The target was recombination protein RecR.

Target sequence: MNPYPKPLRDLIAQLKRLPGVGEKTATRLALFILSDSNGLAETLSRSLQNVHDNIRLCSVCFNLTDTSRCSICQDPNRDSSLICVVEEPSDVLAIETAHAYRGIYHVLHGLISPMSGIGPEDIKLPELMERLKRSHVSEVIVATNPSVEGEGTFHYIEKLITDGGFEAKVSRIALGIPMGGELKYMDQVTLASALRYRRIVKDK

Starting binder sequence: MSEARRLIQEAGRKFRALGVDSEAASDAFKYLILGQMGSDKYWDMADAALRRLMREPGLRERVEELRRILRRIRRAR

A model of the two together, with the target as the first chain:
């Protein structure tokens, strides 16, 4: 059993509830917090409470924010006619870090997954459709991950837009071999997609 | 959770358990997802893809079980 005093055991137990955090990692983190002379225990506690109290979903795109509309949705320099649909808020950060996208986002907070019992109404997909009714959107870029669920969710979105008579184009984020990746470690779907969408650099 | 949703989850789990990576399997899963839009055409396409998948050795009984679940989904809607 854990030989530590109860307050320390309780902290370790709470840290273990986090995904990817086991007994050893939780213990190491708890002991570091205990030993820190710069007030980490207090500032971490305040940060946890502040996040819980103040972080919400953007009323437009459902990204994480502490305001009613996120800074991306408020940015007048963005092309509001381009919506990039992503699975979760961390995907927004990933795309933004690439510094290659100037449109706005929509965060689904999941994918359609029959295996997990997640249907279209369980993610922010109805909200995407309402958003398309109320704004002038020229393109919806579906940037869900290239899993079976991600592709299925893309097909569902494409059919909703087509069947709904929206003028917006629907595109799928390009799938390719990662920089530094090795072909022999790629799954068949990724490799087939990369070959299908290969770029011709010498036409004749 | 509605009866249709429970059956869709059961189908998804049994489909994953097949462990088959083929065009017919990919089509079947795609149309399982699209069938949730409510049109019978996607359930017909899912069933057609499952019929193709049954041609593979050793899958017939498990794929027939999936086809029975799809029929139950359509009745429950």
């Amino acid at each position: 059993m854990n030989p530590y005093p109860k307050p320390l055991r309780d902290l370790i137990a709470q840290l273990k509830r986090l995904p990817g955090v086991g007994e050893k990692t939780a213990t190491r983190l708890a002991l570091f917090i205990l030993s820190d002379s710069n007030g980490l225990a207090e500032t971490l506690s305040r940060s946890l409470q502040n996040v819980h109290d103040n972080i919400r979903l953007c009323s437009v795109c459902f990204n994480l924010t502490d305001t009613s509309r996120c800074s991306i949705c408020q940015d007048p320099n963005r092309d509001s006619s381009l919506i990039c649909v992503v699975e979760e808020p961390s995907d927004v950060l990933a795309i933004e870090t690439a510094h290659a996208y100037r449109g706005i986002y929509h965060v689904l907070h999941g994918l359609i997954s029959p295996m997990s019992g997640i249907g279209p109404e369980d993610i922010k997909l109805p909200e995407l459709m309402e958003r398309l009714k109320r704004s002038h959107v020229s393109e919806v870029i579906v940037a869900t991950n290239p899993s079976v669920e991600g592709e299925g969710t893309f097909h569902y979105i494409e059919k909703l837009i087509t069947d709904g008579g929206f003028e917006a184009k629907v595109s799928r984020i390009a799938l390719g071999i990662p920089m530094g990746g090795e072909l022999k470690y790629m799954d068949q779907v990724t490799l087939a997609s990369a070959l299908r969408y290969r770029r011709i650099v010498k036409d004749k | 959770m509605s009866e249709a949703r429970r059956l869709i989850q059961e189908a998804g789990r049994k489909f994953r358990a097949l462990g088959v990576d083929s065009e017919a399997a990919s089509d079947a899963f795609k149309y399982l997802i699209l069938g949730q839009m409510g049109s019978d055409k996607y359930w017909d396409m899912a069933d057609a893809a499952l019929r193709r998948l049954m041609r593979e050795p050793g899958l017939r009984e498990r794929v027939e079980e999936l086809r029975r679940i799809l029929r139950r989904i359509r009745r429950a809607r």

All structures and changes in binding described here were predicted by computation, not observed in experiments.

The S26→R variant was predicted to bind RecR better than the starting design. On the binder's second helix, S26 had made no consistent contact, whereas the arginine reached toward target R196. Neighbouring positive charges would ordinarily repel, so the contact did not explain the gain. Elsewhere, binder Q9 came to rest against target M115. This variant became the current lead.

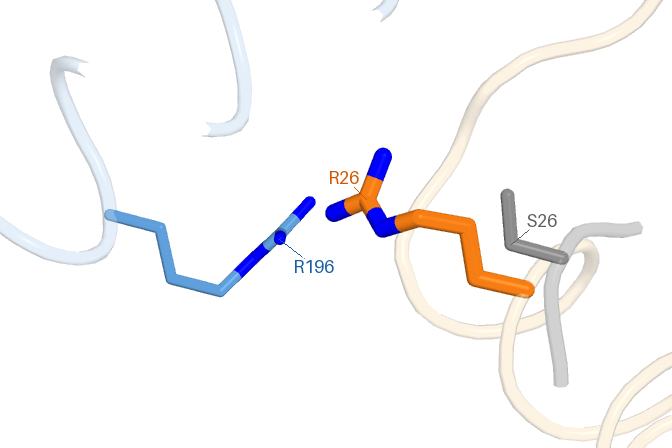
S26→R is shown near target R196, with the old side chain in gray, the new one in orange and the target in blue. In every panel, a dashed line is a polar contact in that particular model; a bond that most other predictions lack is treated as absent in the text.

For this binder, F29→Y/M37→Q was predicted to hinder binding severely. On the second helix, F29 had lain against target P114, M115 and V148; tyrosine gained a hydrogen bond to target E149 but left M115. Glutamine at position 37 hydrogen-bonded to the backbone of target Y156 and kept L160, but lost methionine's contact with K159. Binder I33 also parted from target Y156. The new hydrogen bonds may not have repaid the lost nonpolar packing, though neither substitution could be blamed alone.

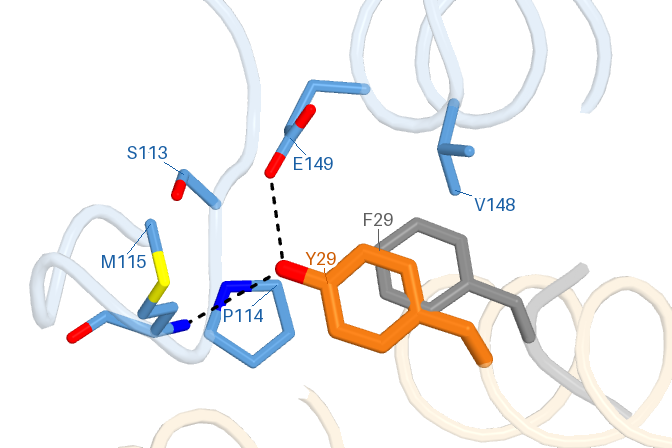
F29→Y is shown with target P114, M115, V148 and E149.

Following R5→Q/R26→E, the modelled complex was far less stable than that of the current lead. R5, on the binder's first helix, had formed a salt bridge with target D122 and a hydrogen bond to the backbone of G117. Glutamine lacks the charge for that bridge. Glutamate at binder position 26 might have been expected to suit target R196, but the variant could not be placed reliably, and the two effects could not be separated.

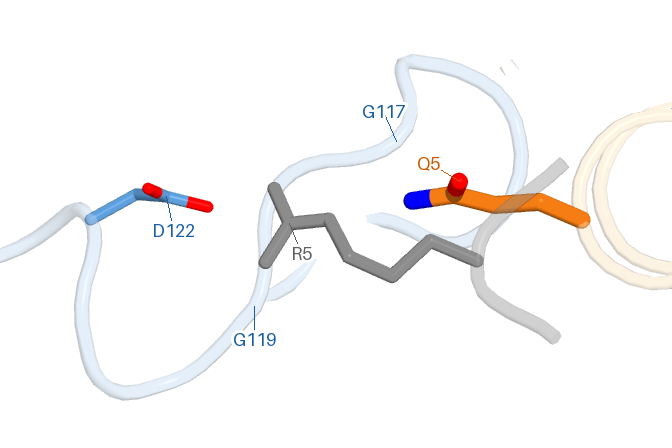
R5→Q is shown with target G117, G119 and D122.

With L34→E, the design ranked far below the current lead in predicted binding. The leucine, on the second helix, had rested against target H155, Y156 and K159. No dependable binding geometry emerged for the glutamate variant. Despite the nearby lysine, this patch probably called for a nonpolar partner, since a carboxylate is costly to withdraw from water.

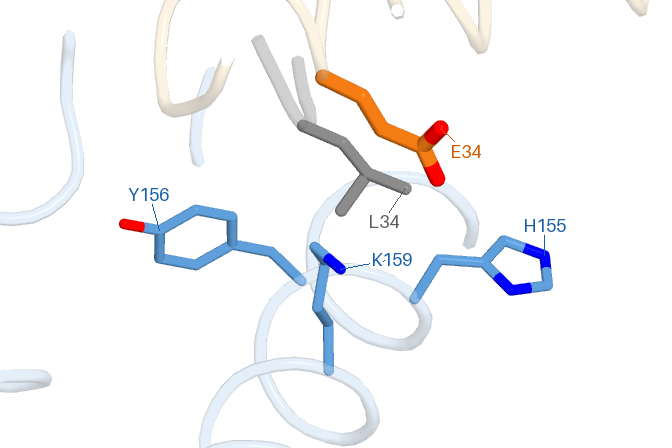
L34→E is shown with target H155, Y156 and K159.

Against RecR, the D21→V/I33→W variant was computed to be a much worse binder than the current lead. D21, in a binder loop, had only grazed target Q188 and A192, while I33 on the second helix had nestled among target I112, P114, G152 and Y156. The variant's position on the target was uncertain. Tryptophan was plausibly too large for the space isoleucine had filled, although the loop substitution may also have contributed.

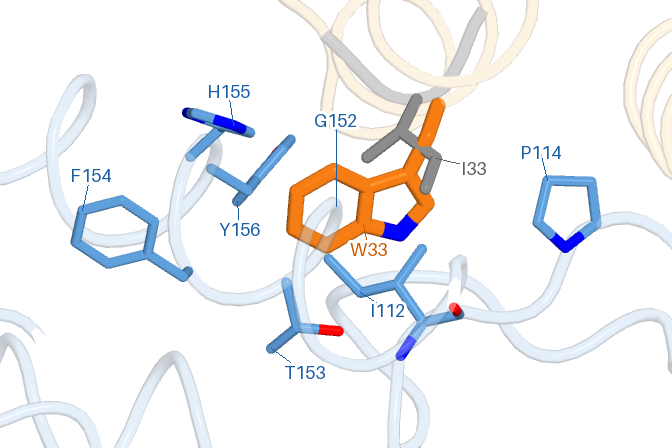
I33→W is shown among target I112, P114, G152 and Y156, with the variant laid onto the earlier design's pose.

The A25→Y substitution helped predicted binding. Alanine at this second-helix position had no lasting contact, and tyrosine only brushed target V148. Binder F29 gained a contact with target E149, but binder Q9 left target M115, binder R13 lost its hydrogen bond to the same residue, and binder L34 left target K159. These mixed changes offered no clear explanation. Y25 was carried forward with R26 in the current lead.

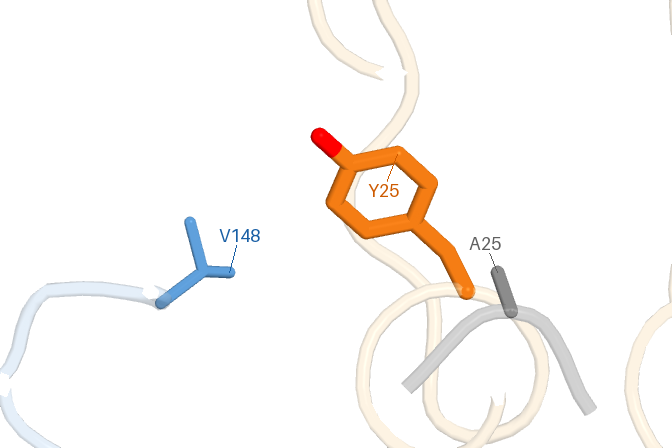
A25→Y is shown with target V148.

After R26→W/I33→Q, the complex was predicted to be much less stable. In the current lead, binder R26 lay against target V148, and binder I33 still occupied the site formed by target I112, P114, G152 and Y156. The variant had no well-defined placement. A polar amide in that largely nonpolar site was a likely liability, but the loss of the arginine could have mattered as well.

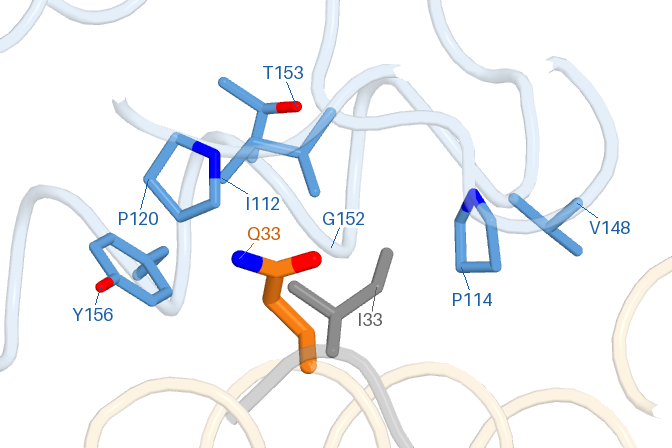
I33→Q is shown with target I112, P114, G152 and Y156, the variant being superimposed on the earlier design's pose.

With R26→I alone, the binder was expected to rank far below the current lead. Arginine had reached target V148, whereas the shorter, branched isoleucine found no steady partner. Hydrophobic character was evidently not enough here. Arginine's reach, its charge or its greater compatibility with a helix may have mattered, and R26 was retained.

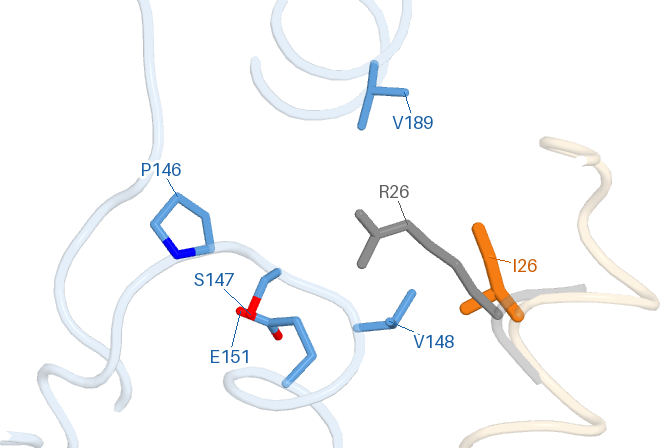
R26→I is shown with target S147, V148, E151 and V189.

The R13→Q/F15→L variant was a better predicted binder of RecR than the current lead. Both positions lay on the first helix. Glutamine kept arginine's packing against target M115 and restored the hydrogen bond to its backbone that had disappeared with A25→Y. Neither residue at position 15 engaged the target consistently, so any effect there was probably indirect. The hydrogen bond was a plausible contributor, but the substitutions were only tested together, and both entered the current lead.

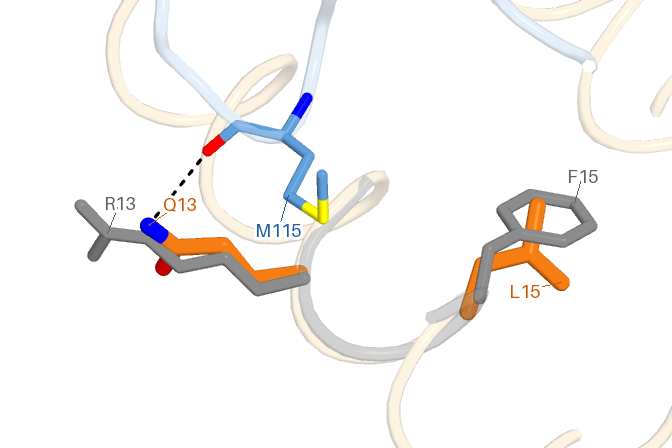
R13→Q/F15→L is shown with target M115.

For this binder, Q36→M was binding-neutral in the prediction. The glutamine, on the second helix, had touched target P120; methionine lay against target I112 and P114 instead, while binder F29 lost its contact with target E149. One set of contacts appeared to have been exchanged for another of similar worth. The current lead kept Q36.

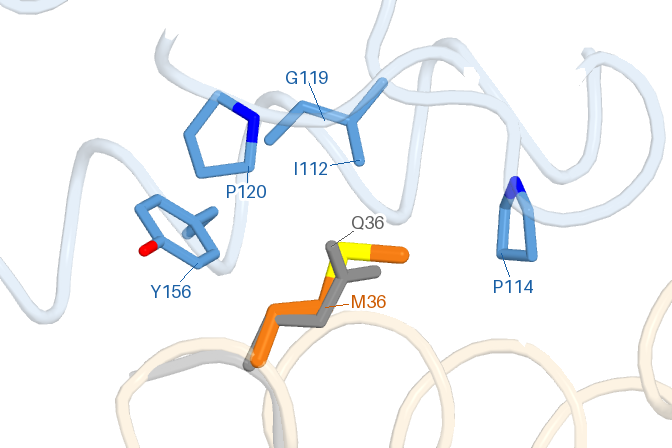
Q36→M is shown with target I112, P114 and P120.

Following L32→Y, the computed stability of the complex fell sharply. Tyrosine preserved this second-helix position's contact with target P114 and added a hydrogen bond to the backbone of M115. Binder Q36 also reached P114, but binder Q9, Q13 and F29 lost their packing against target S116, M115 and P114, respectively. The larger ring seemed to have won its hydrogen bond by disturbing the surrounding fit.

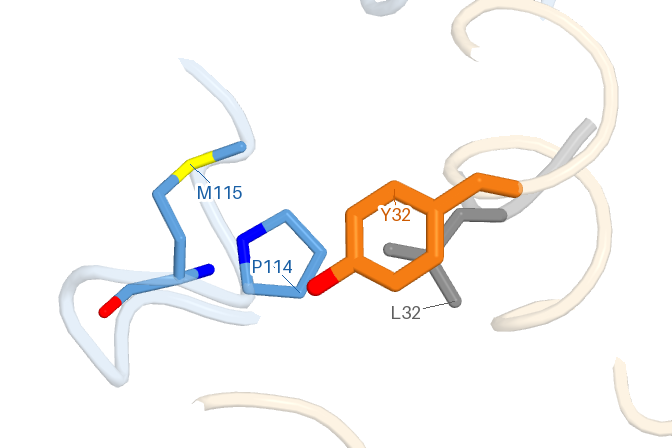
L32→Y is shown with target P114 and M115.

With R5→K, the design ranked alongside the current lead in predicted binding. Lysine on the first helix kept the salt bridge to target D122 and added one to E121, while giving up arginine's hydrogen bond to the G117 backbone. The contact between binder F29 and target E149 was also lost. Positive charge therefore seemed more important than which residue supplied it. R5 stayed in place.

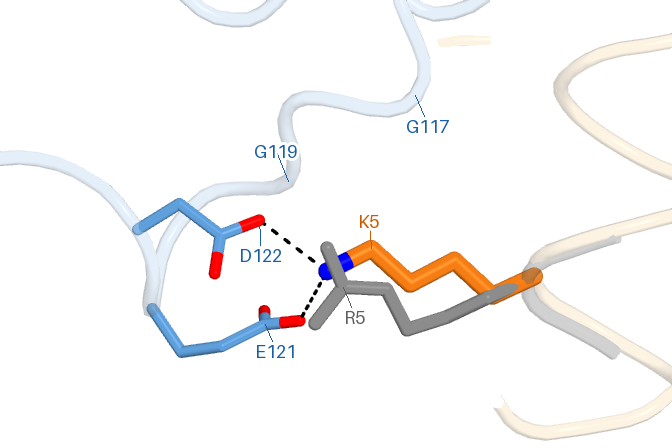
R5→K is shown with target G117, E121 and D122.

Toward the target, the Q9→S/Q36→I variant was modelled as a worse binder than the current lead. Q9 on the first helix had lain along target S116 and G117; serine hydrogen-bonded to the P114 backbone instead. Isoleucine at binder position 36 kept target P120 and added Y156, while binder F29 again left target E149. Since position 36 had tolerated methionine, the shortened residue 9 was a reasonable suspect, but branched isoleucine could have carried its own cost.

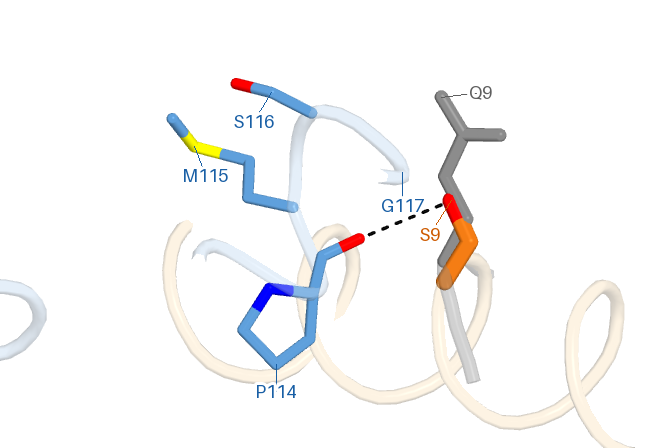
Q9→S is shown with target P114, M115, S116 and G117.

The G12→V substitution was predicted to hinder binding greatly. Glycine on the first helix had made only glancing contact with target P114 and M115, and the valine variant yielded no trustworthy arrangement of the complex. The absence of a side chain probably let the helix approach this stretch of RecR closely, leaving too little room for valine.

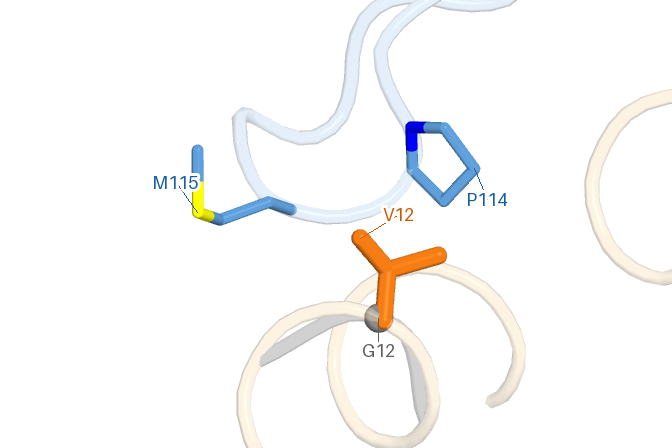
G12→V is shown beside target P114 and M115, with the variant overlaid on the earlier design's pose.

Following F29→W/M37→L, the complex was expected to be about as stable as that of the current lead. Tryptophan at binder position 29 retained target P114 and V148 but not E149. Further along the second helix, leucine reproduced methionine's contacts with target Y156, K159 and L160. Compared with the earlier tyrosine and glutamine pair, this suggested that the two positions tolerated changes of shape better than added polarity. Neither substitution was carried forward.

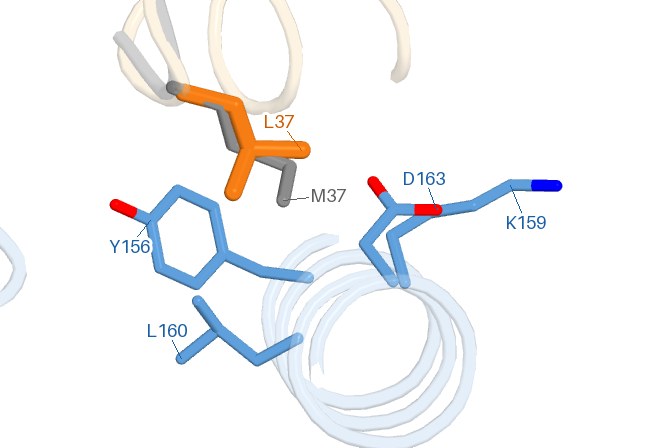
M37→L is shown with target Y156, K159, L160 and D163.

The best design of the series carried R13→Q/F15→L/A25→Y/S26→R. It was predicted to bind far better than the starting design, and its interface was modelled with confidence.

Final binder sequence: MSEARRLIQEAGQKLRALGVDSEAYRDAFKYLILGQMGSDKYWDMADAALRRLMREPGLRERVEELRRILRRIRRAR

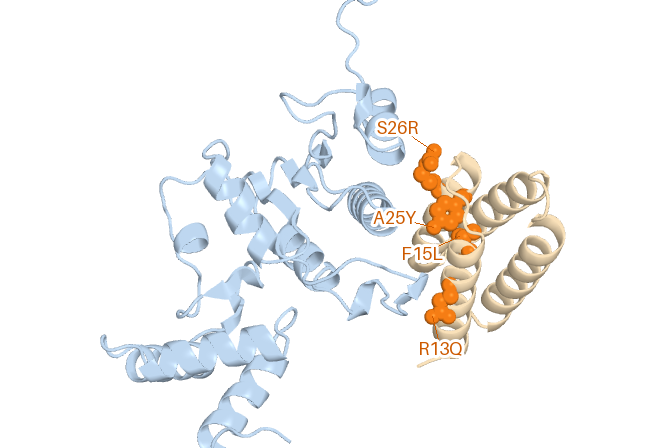
The whole final complex is shown with the target in pale blue, the binder in pale orange and the side chains that differ from the start as orange spheres.

Overall, the predictions favored a nonpolar face on the binder's second helix. This meant an aromatic residue at 29 against target P114 and V148, leucine at 32 against P114, and isoleucine at 33 among I112, P114, G152 and Y156. Binder L34 and M37 extended that face over target H155, Y156, K159 and L160. Tryptophan at binder position 29 with leucine at 37 was an acceptable alternative, as was methionine at 36. Binder Y25 and R26 each improved predicted binding for reasons their contacts left unclear.

On the first helix, the predictions favored arginine or lysine at 5 beside target D122, and glycine at 12 next to target P114 and M115. Glutamine at 13, bonded to the target M115 backbone, was favored together with leucine at 15. The best design also placed binder I8 on target P114, binder Q9 along target S116 and G117, and binder R16 on target M115 with a salt bridge to E149.

The single changes to avoid in the binder were valine at 12, isoleucine at 26, tyrosine at 32 and glutamate at 34. Paired substitutions argued more tentatively against removing the charge at 5, shortening residue 9, putting a bulky or polar residue at 33, or adding polarity at 29 and 37. Variants that gained a hydrogen bond while giving up established packing were predicted to bind worse.